Target, the AlpA family phage regulatory protein from Comamonas: MEATWRLQAVVIRLPELLRTLGISRSTVYLKINPGSKYYDRKFPKPIKLGNKAVGWLLHDVVSYVNELKKGY

Starting nanobody, numbered sequentially like the target: QVQLVESGGGLVQAGGSLRLSCAASGATSGITIMTWFRQAPGKEREFVAAVLWRSGSTTYLPSVKGRFTISRDNAKNTVYLQMSSLKPEDTAVYYCGGWARDPSRPGVLYLYWGQGTQVTVSS

Backbone model:
Amino acid sequence: MEATWRLQAVVIRLPELLRTLGISRSTVYLKINPGSKYYDRKFPKPIKLGNKAVGWLLHDVVSYVNELKKGY
Amino acid sequence: QVQLVESGGGLVQAGGSLRLSCAASGATSGITIMTWFRQAPGKEREFVAAVLWRSGSTTYLPSVKGRFTISRDNAKNTVYLQMSSLKPEDTAVYYCGGWARDPSRPGVLYLYWGQGTQVTVSS
């Protein structure tokens, strides 16, 4: 029985992430680095796509943005 | 500066289909994400589906994946939610939300949304 046999994750790469969030590459680096004073615990964590390539699950990005709904 | 107007809600029998529309107007060039949410009486607002405006990439609430399809028509600045195999638990007010960049403030996203459209699924 395979009624919900497939949950396909959509992955976006850094250029699309930057366009979607309206932030710079350096800002992403600061937000994902646990050693940074600007570390954002809630920021979507990158996933490895192989051989040093990274991406982000689209659902994680959308979830992050939805938590910003009280923003500006 | 962005106005969102939903339409297409109504009463439908379980197992039926309905298509919601969300027309965006105003300063729409900054839109990066369009989202459908829903809120049933006495419950918190719930994410349903989102589409990235430029790429068309989509993601869905698991319980609606395979039944609902979000899409966009960039020429008309309109987002759709095609709902099929509707169930009584899909009954809610459906809201269109749009996230837009502020061109003068990097990293700032503004959320706009419409007034909502009622979807009622009877058994």
């Amino acid at each position: 029985m395979e009624a919900t046999w497939r949950l396909q994750a959509v992955v976006i790469r850094l250029p699309e992430l930057l366009r979607t969030l309206g932030i710079s590459r350096s800002t992403v680096y600061l937000k994902i680095n646990p050693g940074s004073k600007y570390y954002d615990r809630k920021f979507p964590k990158p996933i490895k796509l192989g051989n040093k390539a990274v991406g982000w699950l689209l659902h994680d990005v959308v979830s992050y943005v939805n938590e910003l709904k009280k923003g500006y | 500066q962005v106005q969102l107007v939903e339409s297409g809600g109504g009463l439908v029998q379980a197992g039926g289909s309905l298509r919601l529309s969300c027309a965006a107007s105003g300063a729409t060039s900054g839109i990066t994400i369009m989202t459908w949410f829903r809120q049933a009486p006495g419950k918190e607002r719930e994410f349903v589906a989102a589409v990235l405006w430029r790429s068309g990439s989509t993601t869905y609430l698991p319980s609606v994946k395979g039944r609902f399809t979000i899409s966009r028509d960039n020429a008309k600045n309109t987002v759709y939610l095609q709902m099929s195999s509707l169930k009584p638990e899909d009954t809610a007010v459906y809201y269109c939300g749009g996230w837009a960049r502020d061109p003068s403030r990097p990293g700032v996203l503004y959320l706009y949304w419409g007034q909502g459209t009622q979807v009622t699924v009877s058994s």

All structures and binding effects here are computed predictions, untested by experiment.

## Mutant 1

Q: The binder changes T to N at position 35 (CDR1) and W to V at position 99 (CDR3). T35 has no steady contact, while W99 lies against target V65, L68 and K69 and hydrogen-bonds to N66. Is the mutant predicted to bind more strongly or more weakly?

A: More strongly, so it becomes the parent sequence. V99 keeps only target V65, and N35 takes over bonding to N66, which plausibly suits its longer polar side chain.

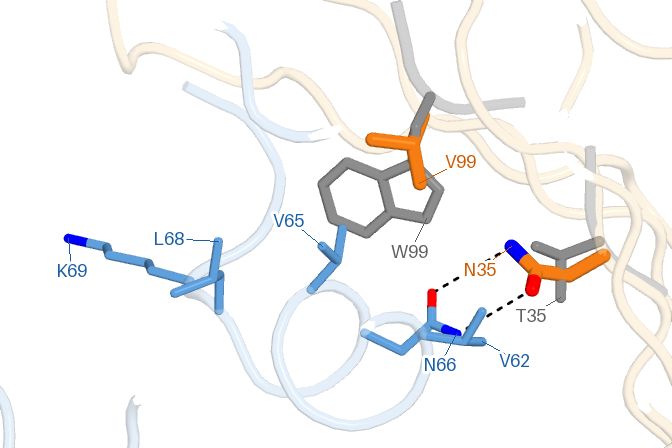
W to V at 99 and T to N at 35 near target V65 and N66, with old side chains gray, new ones orange and target residues blue. The close-ups each come from a single predicted structure, whose polar contacts are dashed; a bond that most other predictions lack is treated as absent in the text.

## Mutant 2

Q: We swap T to P at position 32 and P to A at position 106. T32 rests on target T20 and hydrogen-bonds to its backbone; P106 grazes target G22. Does the predicted hold change?

A: Yes, it loosens greatly, and no reliable pose emerges. Proline cannot donate a hydrogen bond, so it may forfeit the link to T20.

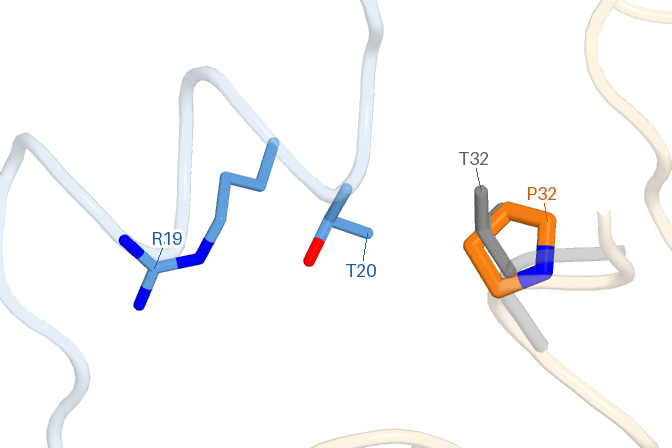
T to P at 32 beside target R19 and T20.

## Mutant 3

Q: N35 bonds to target N66, and L52 (CDR2) covers target I12, E16 and L58. Do N to T at position 35 and L to G at position 52 make the modelled binder less effective?

A: Yes, far less, and its placement is uncertain. Glycine probably leaves a hydrophobic patch uncovered, while threonine may fall short of N66.

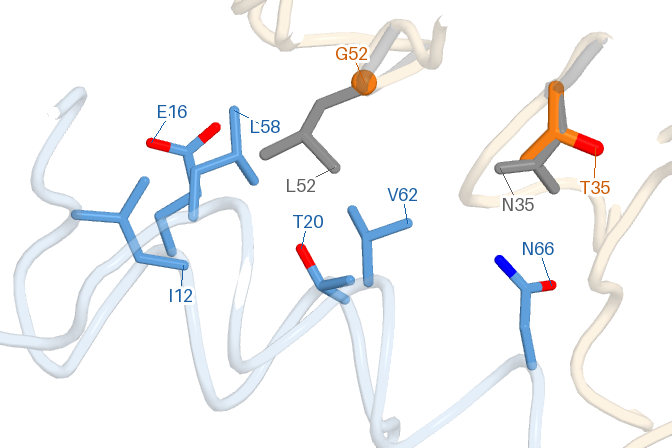
L to G at 52 and N to T at 35, overlaid on the parent pose near target I12, L58 and N66.

## Mutant 4

Q: The mutations are I to V at position 33, V to Y at 99, R to D at 101 and S to E at 104. I33 touches target T20 and V65, V99 touches V65, R101 touches G22, and S104 has no steady partner. How does predicted binding look?

A: Very poor, with no trustworthy pose. A shorter residue 33 may weaken packing, but the four effects cannot be separated.

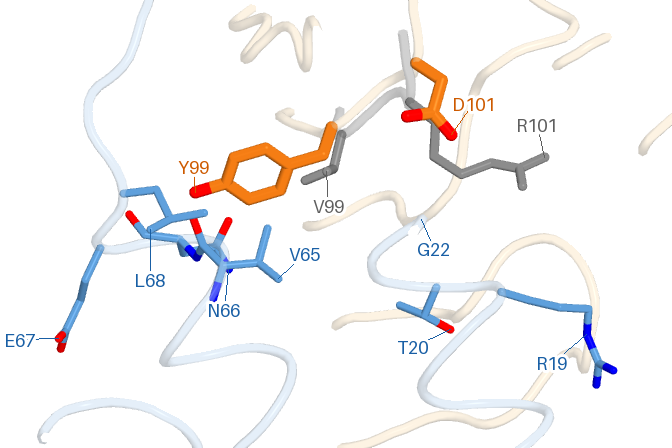
R to D at 101 and V to Y at 99, overlaid on the parent pose near target G22 and V65.

## Mutant 5

Q: Binder N35 bonds to target N66, and L111 (CDR3) leans on it. Are N to G at position 35 and L to Y at position 111 tolerated without loss of predicted affinity?

A: No, the expected loss is large and the pose unresolved. Glycine removes the bonding amide, and tyrosine may crowd the end of the target helix.

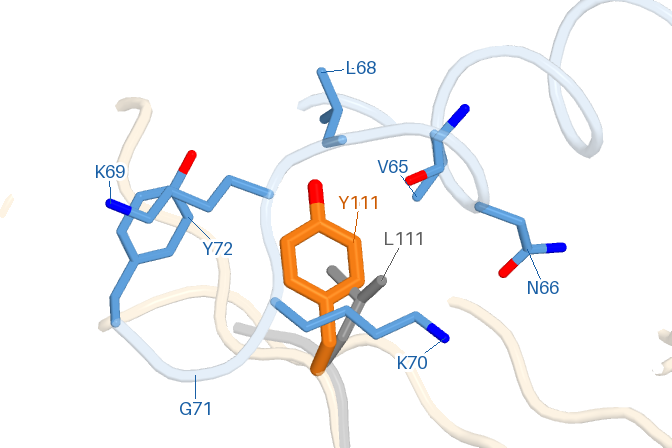
L to Y at 111, overlaid on the parent pose near target V65, N66 and L68.

## Mutant 6

Q: Take T to S at position 32 and L to K at position 111, whose old residues contact target T20 and N66 respectively. Is this a stronger or weaker binder in the model?

A: Stronger, and both mutations enter the parent sequence. S32 preserves the T20 contacts, K111 hydrogen-bonds to the backbone of target V65, N66 and L68, and R101 gains a bond to the target R19 backbone. Lysine's amine probably suits the free carbonyls where the helix ends.

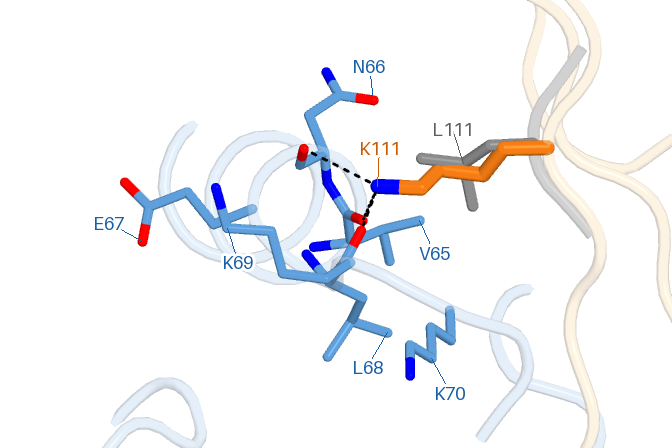
L to K at 111 beside target V65, N66 and L68.

## Mutant 7

Q: We swap I to G at position 33, T to R at 59, V to I at 99 and R to K at 101. I33 meets target T20 and V65; T59 meets L58, H59 and V62; V99 meets V65; R101 meets R19 and G22. Does the computed hold differ?

A: Yes, it is much weaker, with no dependable pose. Stripping side chain 33 and forcing arginine against a largely hydrophobic helix face are both plausible causes.

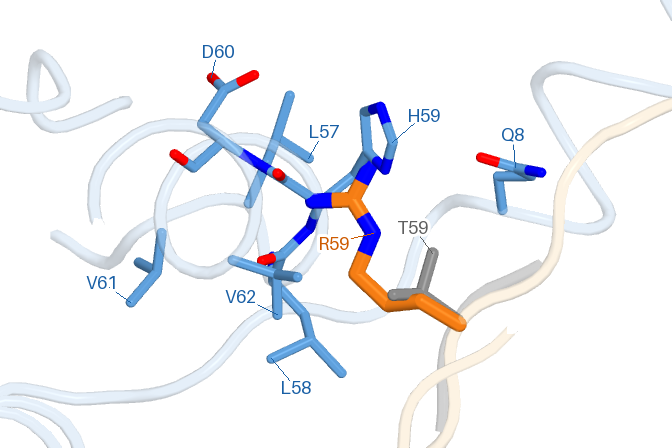
T to R at 59, overlaid on the parent pose near target L58, H59 and V62.

## Mutant 8

Q: S32 hydrogen-bonds to the target T20 backbone, and S55 (CDR2) to target E16. Do S to I at position 32 and S to F at position 55 reduce predicted effectiveness?

A: Yes, sharply. I32 only rests on T20, and F55 on target E16 and R19. Binder S57 picks up E16, but I33 shifts from T20 to V62, and R101 and G107 leave G22. Both sites seem to prefer small hydroxyl side chains.

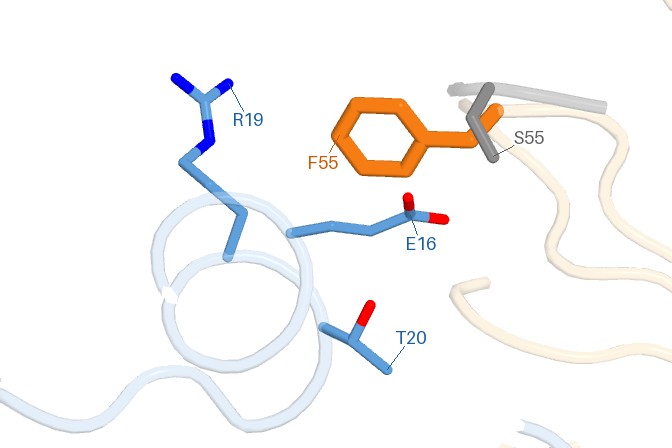
S to F at 55 beside target E16, R19 and T20.

## Mutant 9

Q: The mutations are L to M at position 52, R to L at 54, S to N at 57 and K to N at 111. L52 covers target I12, E16 and L58; R54 lies against the like-charged R19; S57 skims V10, E16 and L58; K111 bonds to backbone around N66. What is the outlook for binding?

A: Predicted binding deteriorates badly. N57 bonds to target E16, M52 trades I12 for T20, L54 hardly reaches R19, and T59 loses V62. N111, probably too short, loses the backbone bonds, which may outweigh any relief of charge repulsion.

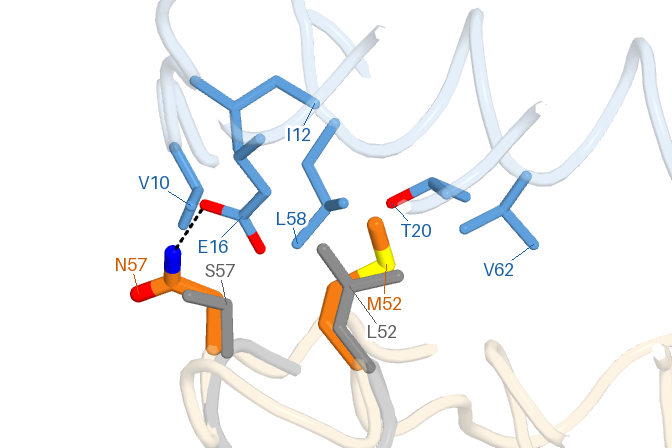
L to M at 52 and S to N at 57 near target V10, I12, E16 and L58.

## Mutant 10

Q: Consider N to T at position 35, S to I at 57, V to W at 99 and K to A at 111. N35 and K111 bond around target N66, V99 touches V65, and S57 brushes V10, E16 and L58. Is predicted affinity preserved?

A: No, it falls steeply, and the pose is in doubt. T35 and W99 coexist in the starting design, so suspicion falls more on I57 and on losing lysine's amine.

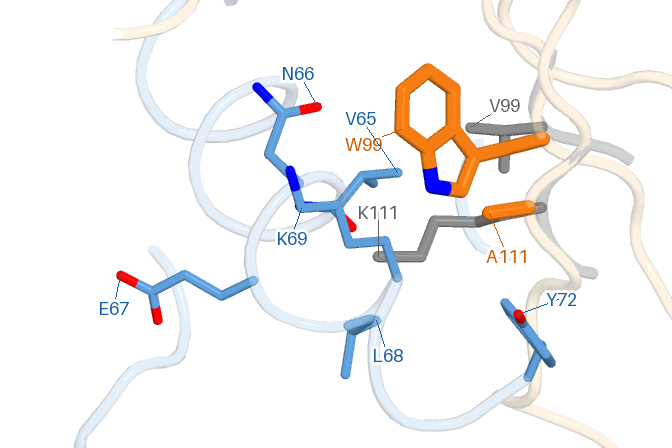
K to A at 111 and V to W at 99 near target V65, N66 and L68.

## Mutant 11

Q: The binder changes S to A at position 32, I to A at 33, N to D at 35 and V to Y at 108. The first three old residues engage target T20, V65 and N66 between them; V108 has no steady contact. Is stronger or weaker binding expected?

A: Much weaker, without a convincing pose. CDR1 loses a hydroxyl, hydrophobic bulk and an amide donor together, and any of these could matter.

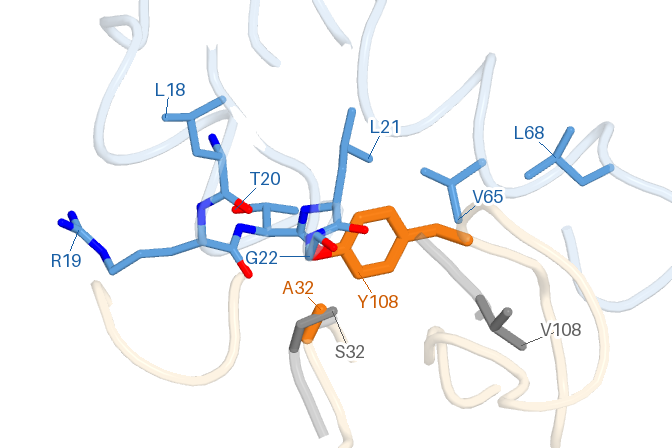
V to Y at 108 and S to A at 32, overlaid on the parent pose near target T20, L21 and G22.

## Mutant 12

Q: We swap I to L at position 33, N to H at 35, S to N at 55 and L to F at 109. I33 touches target T20 and V65, N35 bonds to N66, S55 bonds to E16, and L109 touches L21 and V65. Does the modelled grip change?

A: Yes, it slips badly. H35 and F109 keep their partners, but L33 only grazes target V62 and V65, N55 loses the E16 bond, and T59 leaves V62. Exact shape may matter at 33 and 55.

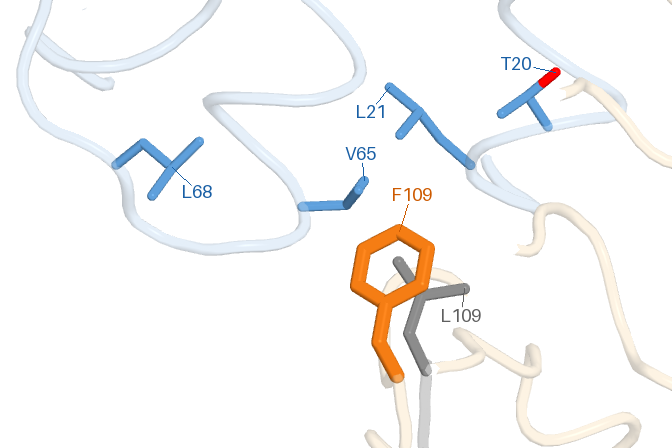
L to F at 109 beside target L21 and V65.

## Mutant 13

Q: S55 bonds to target E16, and G107 pairs backbone to backbone with target G22. Do S to A at position 55 and G to D at position 107 impair predicted binding?

A: Yes, severely. Both bonds vanish, as does R101's bond to target R19. A55 merely touches E16, and D107 grazes target Y72. Glycine probably permits a close approach that aspartate blocks.

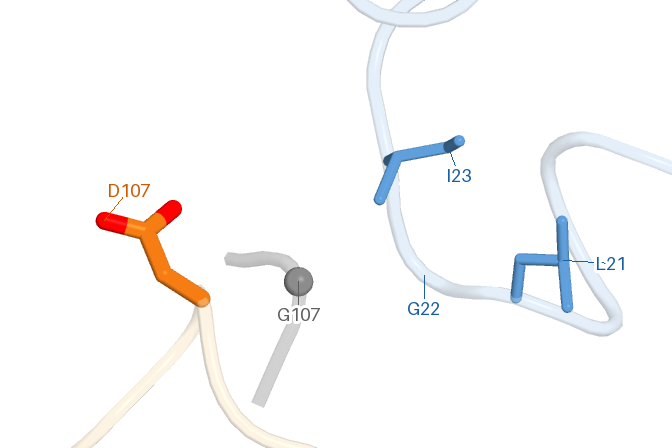
G to D at 107 beside target L21, G22 and I23.

## Mutant 14

Q: The mutations are I to W at position 33, L to R at 52, R to A at 54 and R to S at 101. I33 meets target T20 and V65, L52 meets I12, E16 and L58, both arginines meet R19, and R101 also meets G22. How does computed binding look?

A: Far poorer, with no settled pose. Tryptophan and arginine may be too large for sites that fit compact hydrophobic residues.

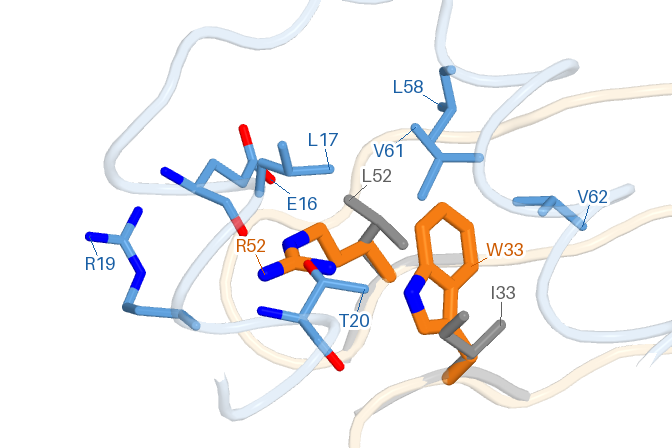
I to W at 33 and L to R at 52, overlaid on the parent pose near target E16, T20 and L58.

## Mutant 15

Q: Take S to R at position 57, V to N at 99, P to S at 106 and Y to R at 110. S57 skims target V10, E16 and L58, V99 touches V65, P106 grazes G22, and Y110 has no steady contact. Is this tolerated in the prediction?

A: Yes, predicted affinity even improves, and all four join the parent sequence. R57 lies on target V10 and forms a salt bridge with E16, while N99 keeps V65 and bonds to N66. These gains likely outweigh S32's lost packing on T20 and K111's lost bond to L68. S106 and R110 add no contacts.

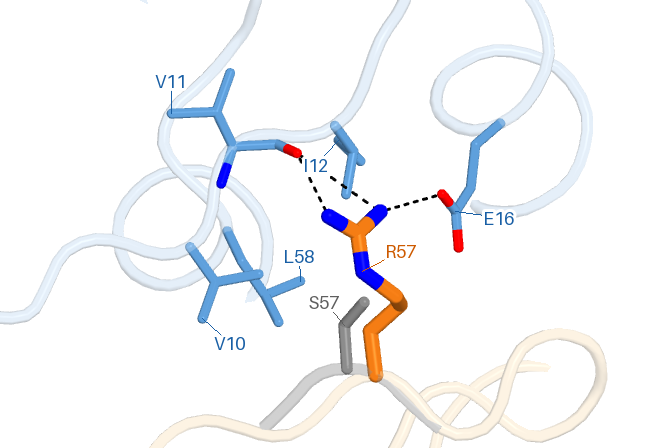
S to R at 57 beside target V10 and E16.

## Mutant 16

Q: I33 sits on target T20 and V65, and R57 contacts target V10 and E16. Should I to W at position 33 and R to I at position 57 strengthen or weaken modelled binding?

A: They weaken it greatly. I57 cannot form the salt bridge. W33 adds target V62, but N35 loses N66, T59 loses V62 and N99 loses V65, suggesting that the ring displaces its neighbors.

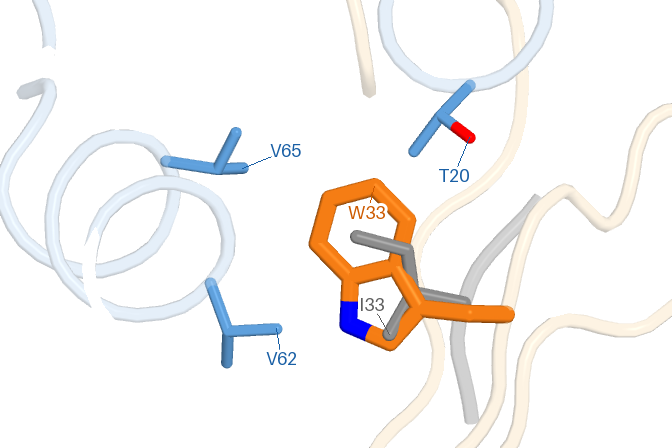
I to W at 33 beside target T20, V62 and V65.

## Mutant 17

Q: We swap R to A at position 101 and S to N at position 104. R101 bonds to the target R19 backbone and touches G22; S104 has no steady partner. Does the predicted hold differ?

A: Not really, and the parent sequence stays. Neither new residue makes a steady contact, and binder P62 leaves target T4. R101's contacts therefore appear dispensable here.

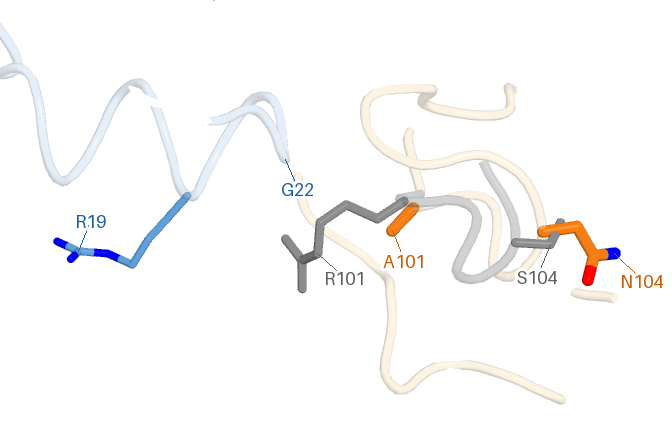
R to A at 101 and S to N at 104, with target R19 and G22.

## What the target favors

The best design is mutant 15, which also carries mutations from mutants 1 and 6. Its interface is confidently modelled, and it is predicted to bind far better than the starting nanobody.

Final sequence: QVQLVESGGGLVQAGGSLRLSCAASGATSGISIMNWFRQAPGKEREFVAAVLWRSGRTTYLPSVKGRFTISRDNAKNTVYLQMSSLKPEDTAVYYCGGNARDPSRSGVLRKYWGQGTQVTVSS

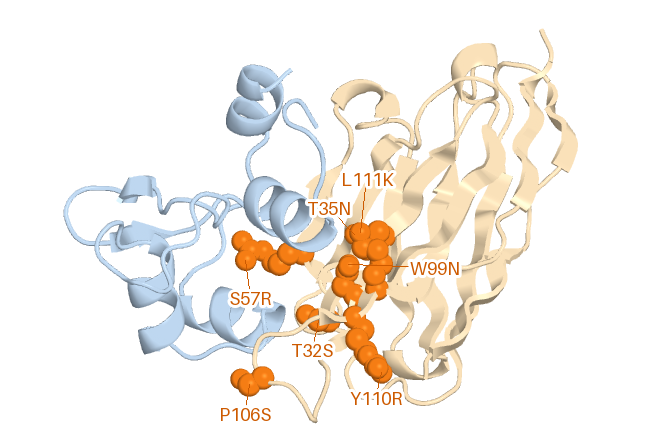
The whole final complex, with the target pale blue, the binder pale orange and side chains that differ from the start as orange spheres.

The predictions favor moderately sized hydrophobic residues at binder I33, L52 and L109, covering target T20, L21, L58 and V65, with framework F37 and F47 extending the contact to W5, V62 and L68. Polar partners surround this patch: N35, N99 and K111 for target N66, a small hydroxyl at 32 for the T20 backbone, S55 and a positive R57 for E16, and G107 for the G22 backbone.

They disfavor shrinking or enlarging I33, replacing L52, losing the hydroxyls at 32 and 55, shortening K111, and adding a side chain at 107. Positions 101 and 104 look more forgiving. Because every mutant combines mutations, each single-position preference remains an inference.